The target was the C2 domain of human dysferlin.

Target sequence: MLRVFILYAENVHTPDTDISDAYCSAVFAGVKKRTKVIKNSVNPVWNEGFEWDLKGIPLDQGSELHVVVKDHETMGRNRFLGEAKVPLREVLATPSLSASF

Starting binder: QVNFLPPKIKLGGGMELWATIFYKGPDKNGNELPPSEMWKQVDKEALEKELKKQMKKSKTFSEELFKNALESILEFLKQ

Co-folded model of the target and the binder:
């Protein structure tokens, strides 16, 4: 089971002008999930959790989480603001918060 | 075991995303706990301490931002 909790973003801006109406998409294994839109904020706060069921398959060392932040447009296509691909092998390498105790 | 990744993710252009990643895999015998039991293994005090430590590095940190984030994460982990 993989859980991703999207807290907030900082310094979110469009290339040239307006404060964005931002949302975050998270993609794992071809399955996309997205947050609500936070209107007119440079520092949007979402506090939303998402889950992917791995169906008993261990997380692969080559697995990635793809996160994208976009500006929501009422008319036309949503605008890309930024992205990251997070190697999930780093999650496997971290000391467990539960196993230490 | 439940693994936890510290929250800061760089998006480019000075933009940063704050998100946490939790993973619980099957054991060596392929056994899995149900979701309601799986996340009970999270040491909530250790999570609170580490989350606050990391969020204090944020330019927008406030005690309210932290309290709301922690409450939301803990509520999600009950599901």
């Amino acid at each position: 089971m993989l859980r991703v909790f999207i807290l907030y973003a900082e310094n979110v801006h469009t290339p040239d002008t307006d404060i964005s109406d931002a949302y975050c998409s998270a993609v794992f294994a071809g399955v996309k999930k997205r947050t609500k839109v936070i209107k007119n904020s440079v520092n949007p706060v979402w506090n939303e959790g998402f889950e992917w069921d791995l169906k008993g398959i261990p997380l692969d060392q080559g697995s990635e989480l793809h996160v994208v932040v976009k500006d929501h447009e009422t008319m036309g296509r949503n605008r890309f603001l930024g992205e990251a691909k997070v190697p999930l092998r780093e999650v496997l390498a971290t000391p467990s918060l539960s196993a230490s105790f | 075991q439940v693994n936890f990744l510290p929250p800061k993710i760089k998006l480019g252009g000075g933009m940063e995303l704050w998100a946490t990643i939790f993973y619980k895999g099957p054991d060596k015998n392929g056994n899995e706990l149900p979701p309601s039991e799986m996340w009970k293994q999270v040491d909530k005090e250790a999570l609170e301490k580490e989350l606050k430590k990391q969020m204090k590095k944020s330019k927008t940190f406030s005690e309210e931002l932290f309290k709301n984030a922690l409450e939301s994460i803990l509520e999600f982990l009950k599901q």

Every structure here was predicted, and every verdict on binding was computed from those structures rather than measured.

## Variant 1: L77→W

We began in the binder's third helix, where L77 only grazed target R3. Changing it to tryptophan was predicted to be neutral. The larger ring did rest against R3, but binder Q79 lost its hydrogen bond to that arginine, perhaps offsetting the gain. The starting design remained the current lead.

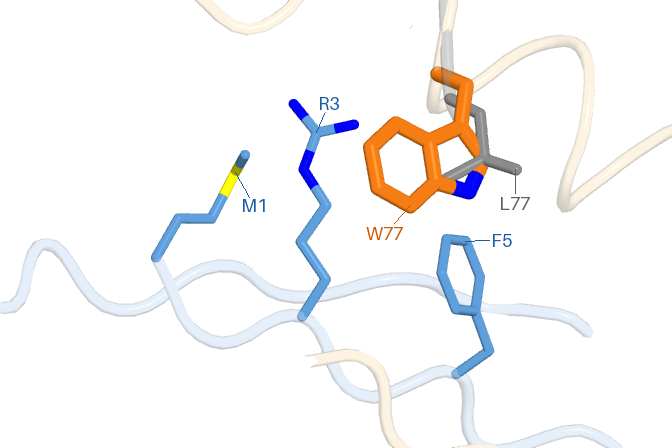
L77→W beside target M1, R3 and F5, with the old side chain gray, the new one orange and target residues blue. The close-ups each come from a single predicted structure, whose polar contacts are dashed; a bond that most other predictions lack is treated as absent in the text.

## Variant 2: I73→T

In the same helix, I73 lay against target F5 and L7. With threonine there, predicted affinity held steady. The smaller side chain kept F5 and let go of L7, which suggests that this position did not need to reach both.

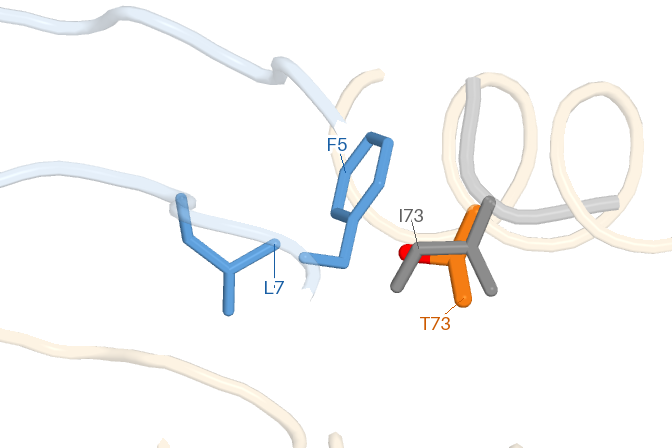
I73→T with target F5 and L7.

## Variant 3: A69→N

One turn back, binder A69 also touched target L7. Asparagine in its place was predicted to be harmless. It kept that contact and added a hydrogen bond to target N47, which may only have repaid the cost of taking the amide out of water.

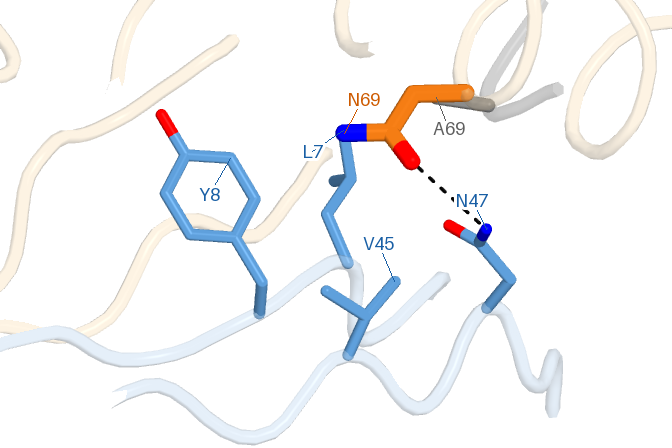
A69→N among target L7, Y8, V45 and N47.

## Variant 4: F76→W

Near the end of that helix, F76 sat against target R3, F5, G49 and F50, with its backbone hydrogen-bonded to R3. The change to tryptophan was expected to enhance affinity, and this variant became the current lead.

W76 kept those contacts and also reached target V4, while binder L11 gained a backbone pairing with target E83. A broader ring plausibly covered this patch more fully, though the gain may have depended on the accompanying shifts elsewhere.

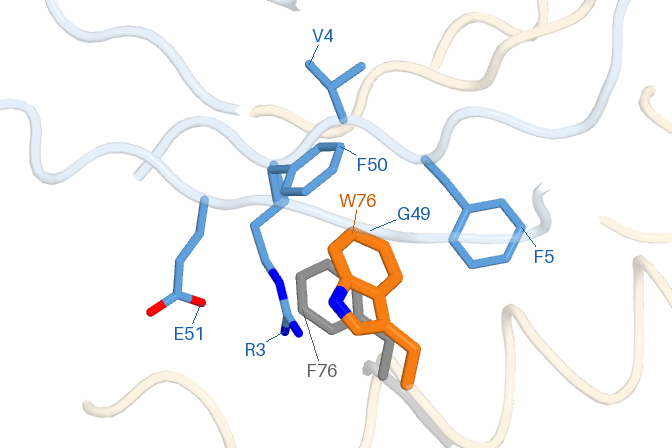
F76→W with target R3, V4, F5, G49 and F50.

## Variant 5: W39→D/T60→R

Here two changes came together. W39, in the binder's first helix, had no consistent partner in the current lead. T60, in a loop, touched target E10 and N43 and hydrogen-bonded to E10 through both backbone and side chain.

The pair was predicted to be neutral and was not kept. D39 found no lasting partner either, and R60 retained everything but the side-chain hydrogen bond. Despite the opposite charges, no salt bridge to E10 appeared.

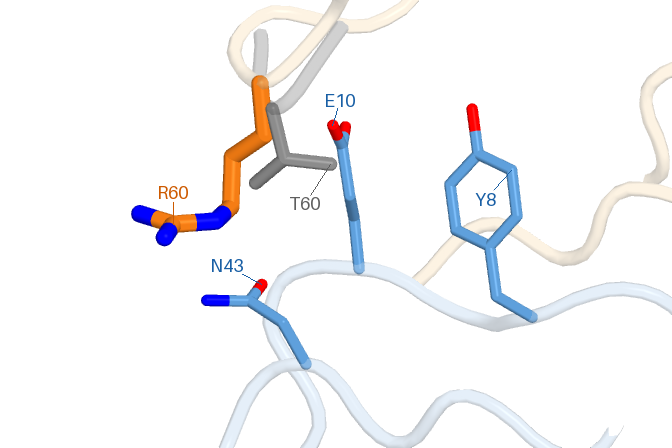
T60→R near target Y8, E10 and N43.

## Variant 6: E16→Y/T60→N

In the binder's third strand, E16 paired its backbone with target E10, bringing two negative charges close together. It became tyrosine, while T60, against target E10 and N43, became asparagine. Predicted affinity increased slightly, and both changes entered the current lead.

Y16 preserved the backbone pairing without the charge, and N60 left E10 and hydrogen-bonded to N43. Relief of repulsion is a reasonable explanation, but neither change was tried alone, so we cannot assign the credit.

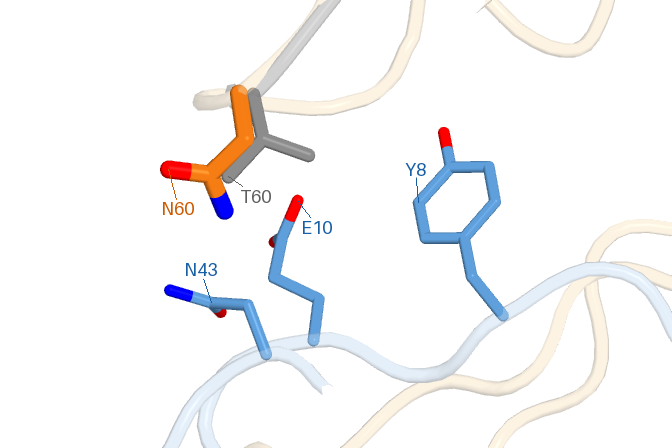
T60→N near target Y8, E10 and N43.

## Variant 7: M15→L

Also in the third strand, M15 leaned on the target loop at N11, V12 and H13. The leucine variant was expected to be neither a stronger nor a weaker binder. L15 kept V12 and traded the other two for target L81, apparently an even exchange, so methionine stayed.

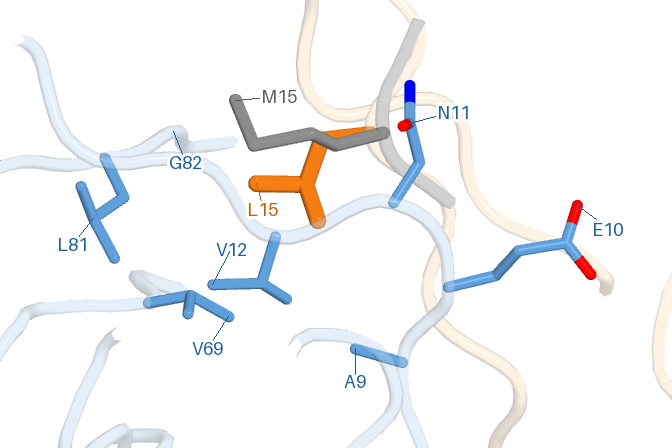
M15→L with target N11, V12, V69 and L81.

## Variant 8: M38→F

Over in the binder's first helix, M38 contacted target M1 and R3. Phenylalanine was predicted to be slightly beneficial and was carried forward. F38 touched only R3, while binder P26 picked up target L54. A flat ring can lie along an arginine's aliphatic stem or its charged head, which may explain the small advantage.

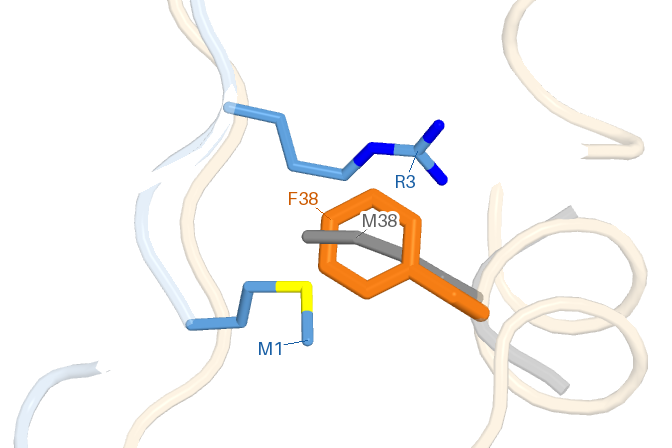
M38→F beside target M1 and R3.

## Variant 9: F38→Q

That phenylalanine, resting on target R3, was next replaced by glutamine. Predicted affinity decreased, and the current lead kept F38. Q38 touched target M1 instead of R3, and binder P26 and E32 each lost an interaction with target L54. The polar amide was probably a poor substitute for a nonpolar surface against the arginine.

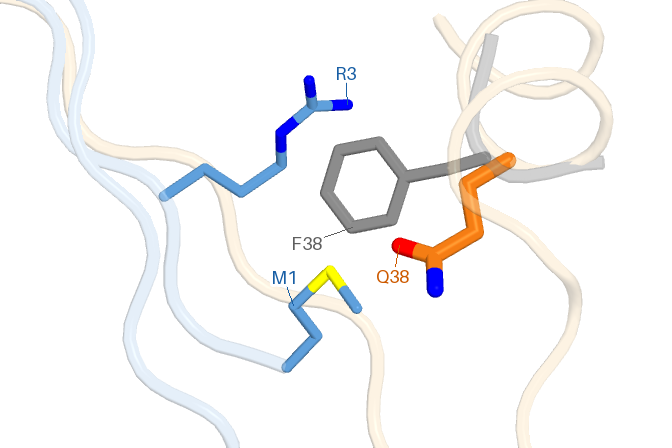
F38→Q beside target M1 and R3.

## Variant 10: F22→Y/W76→F

Both of these binder residues bordered target R3. F22, in the third strand, paired with its backbone and lay against it, while W76 covered target R3, V4, F5, G49 and F50. Together, the changes were predicted to be harmless, though neither was adopted.

Y22 made the same contacts as before. F76 lost V4 and the backbone hydrogen bond to R3. Keeping an aromatic ring at each position seems to have been enough.

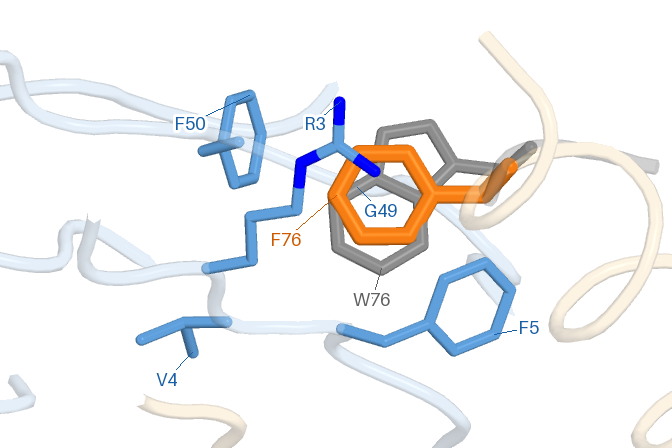
W76→F with target R3, V4, F5, G49 and F50.

## Variant 11: L77→Q

In the current lead, L77 of the third helix offered target R3 a backbone hydrogen bond. Glutamine left predicted affinity essentially unchanged. Q77 had no persistent contact with the target, so this position probably contributed little, and leucine was retained.

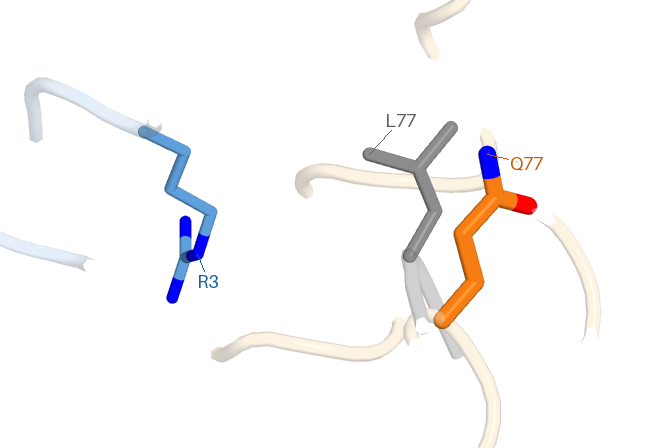
L77→Q near target R3.

## Variant 12: K8→Q/L51→V

K8, in the binder's second strand, paired its backbone with target F101, and L51, in the second helix, just brushed target L7. This combination was predicted to be neutral and was set aside. Q8 extended the pairing to target A99, while V51 remained at the fringe of L7. Because position 8 worked through its backbone, its side chain may have mattered little.

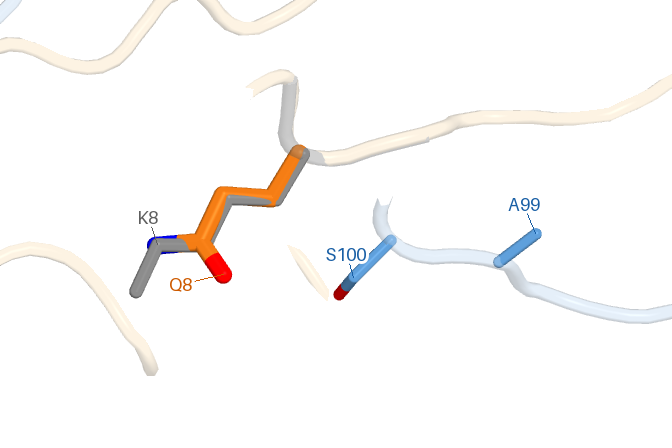
K8→Q alongside target A99 and S100.

## Variant 13: W76→F

Now binder W76, spanning target R3, V4, F5, G49 and F50, went back to phenylalanine on its own. The change was expected neither to enhance nor to reduce affinity, and tryptophan stayed.

F76 gave up only V4 among its contacts. Notice that tryptophan's earlier advantage did not show up in this background. The contacts do not explain why, and they caution us against crediting V4 alone.

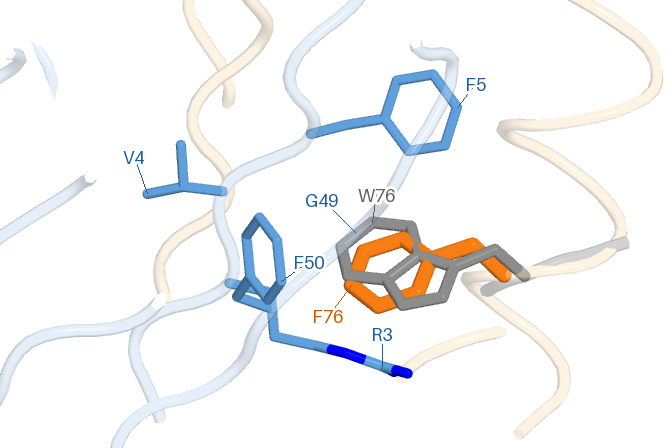
W76→F against target R3, V4, F5, G49 and F50.

## Variant 14: P7→F/Q54→H

Binder P7 sat in a loop against target F101, and Q54, in the second helix, skimmed target S98, A99 and S100. With both replaced, predicted affinity was about the same, and the current lead stood. F7 settled on target V86 instead, H54 made no reliable contact, and binder N3 and L5 came away from target V91. The packing seems simply to have been redistributed.

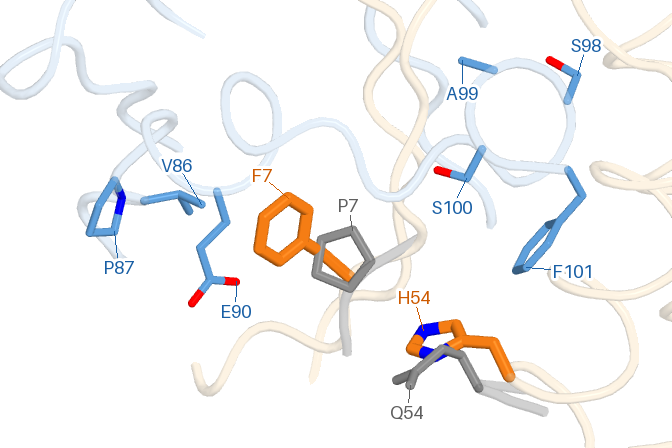
P7→F/Q54→H with target V86, S98, A99, S100 and F101.

## Variant 15: F38→D

We returned to the first helix, where aspartate replaced the ring lying on target R3. This variant was expected to be a far weaker binder and was discarded.

You might have anticipated a salt bridge, but D38 held no stable contact with the target. Binder P26 also lost target L54, and binder L17 lost target W46. A short, charged side chain that prefers water probably could not replace the nonpolar packing, and the disturbance appears to have spread.

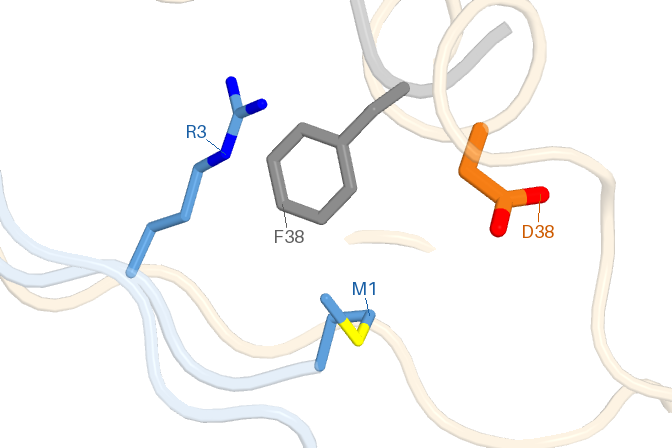
F38→D beside target M1 and R3.

## Variant 16: E32→M

From a binder loop, E32 touched target M1 and L54 and hydrogen-bonded to their backbones, close to the negative charge of target D53. Methionine was predicted to be neutral and was not kept. It rested on target L54 and G56, so the lost hydrogen bonds may have been balanced by removing the repulsion.

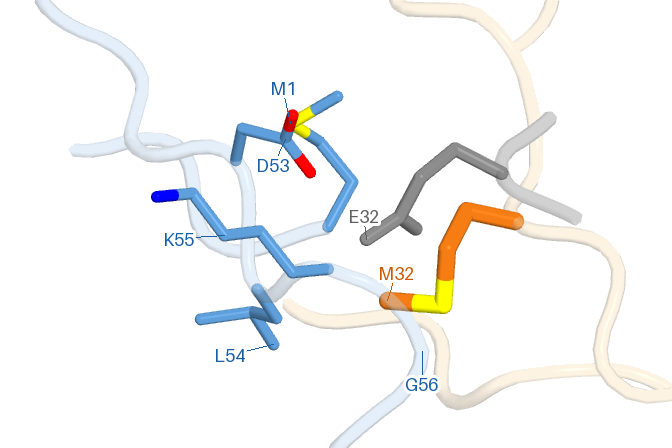
E32→M among target M1, D53, L54 and G56.

## Variant 17: S58→N

In another binder loop, S58 touched target Y8 and hydrogen-bonded to target E10. The change to asparagine was predicted to be harmless, leaving the current lead in place. N58 stayed against Y8 and moved its hydrogen bond there, seemingly one polar interaction in exchange for another.

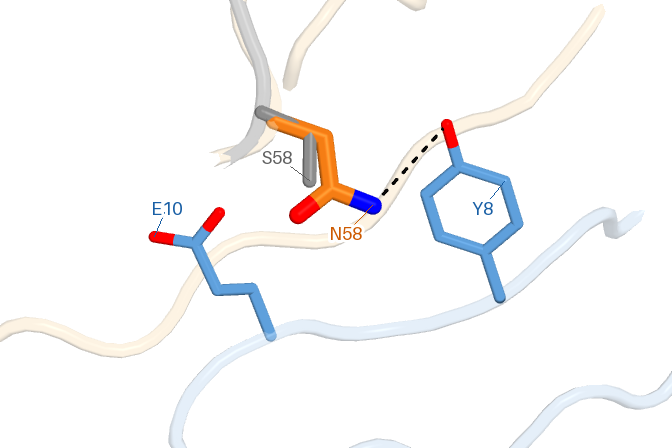
S58→N with target Y8 and E10.

## The resulting design

The best design overall was variant 8, carrying E16→Y/M38→F/T60→N/F76→W. It was expected to be a far stronger binder than the starting design, and its interface was predicted with confidence.

Final sequence: QVNFLPPKIKLGGGMYLWATIFYKGPDKNGNELPPSEFWKQVDKEALEKELKKQMKKSKNFSEELFKNALESILEWLKQ

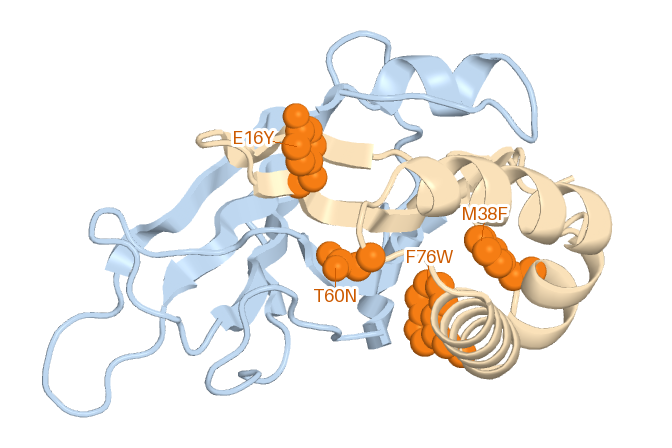
The whole final complex, with the target pale blue, the binder pale orange and side chains that differ from the start as orange spheres.

So what did the predictions favor against this target? The modelled interface was built on backbone pairing, with binder positions 16 to 24 running along target E10 to M1, and the second strand pairing with target E83 and F101. Binder L11, L17, I21 and Y23 met hydrophobic target residues including V69, V67, V4 and L59, and binder W18 lay on target Y8. Those side chains were never varied, so their importance is inferred from the structure.

The clearest preference was beside target R3. Binder position 38 favored a large nonpolar side chain, with phenylalanine slightly ahead of methionine. Position 76 suited an aromatic ring over target R3, F5 and F50, with tryptophan ahead in one background and level with phenylalanine in another. Near target E10 and N43, the predictions slightly favored tyrosine at binder position 16 together with asparagine at 60, a combination that removed a pairing of like charges.

The changes tried at binder positions 15, 32, 58, 69, 73 and 77 made little predicted difference, even when they added a contact. What the predictions argued against was a polar side chain at position 38, above all aspartate, however inviting the target's nearby arginine might look.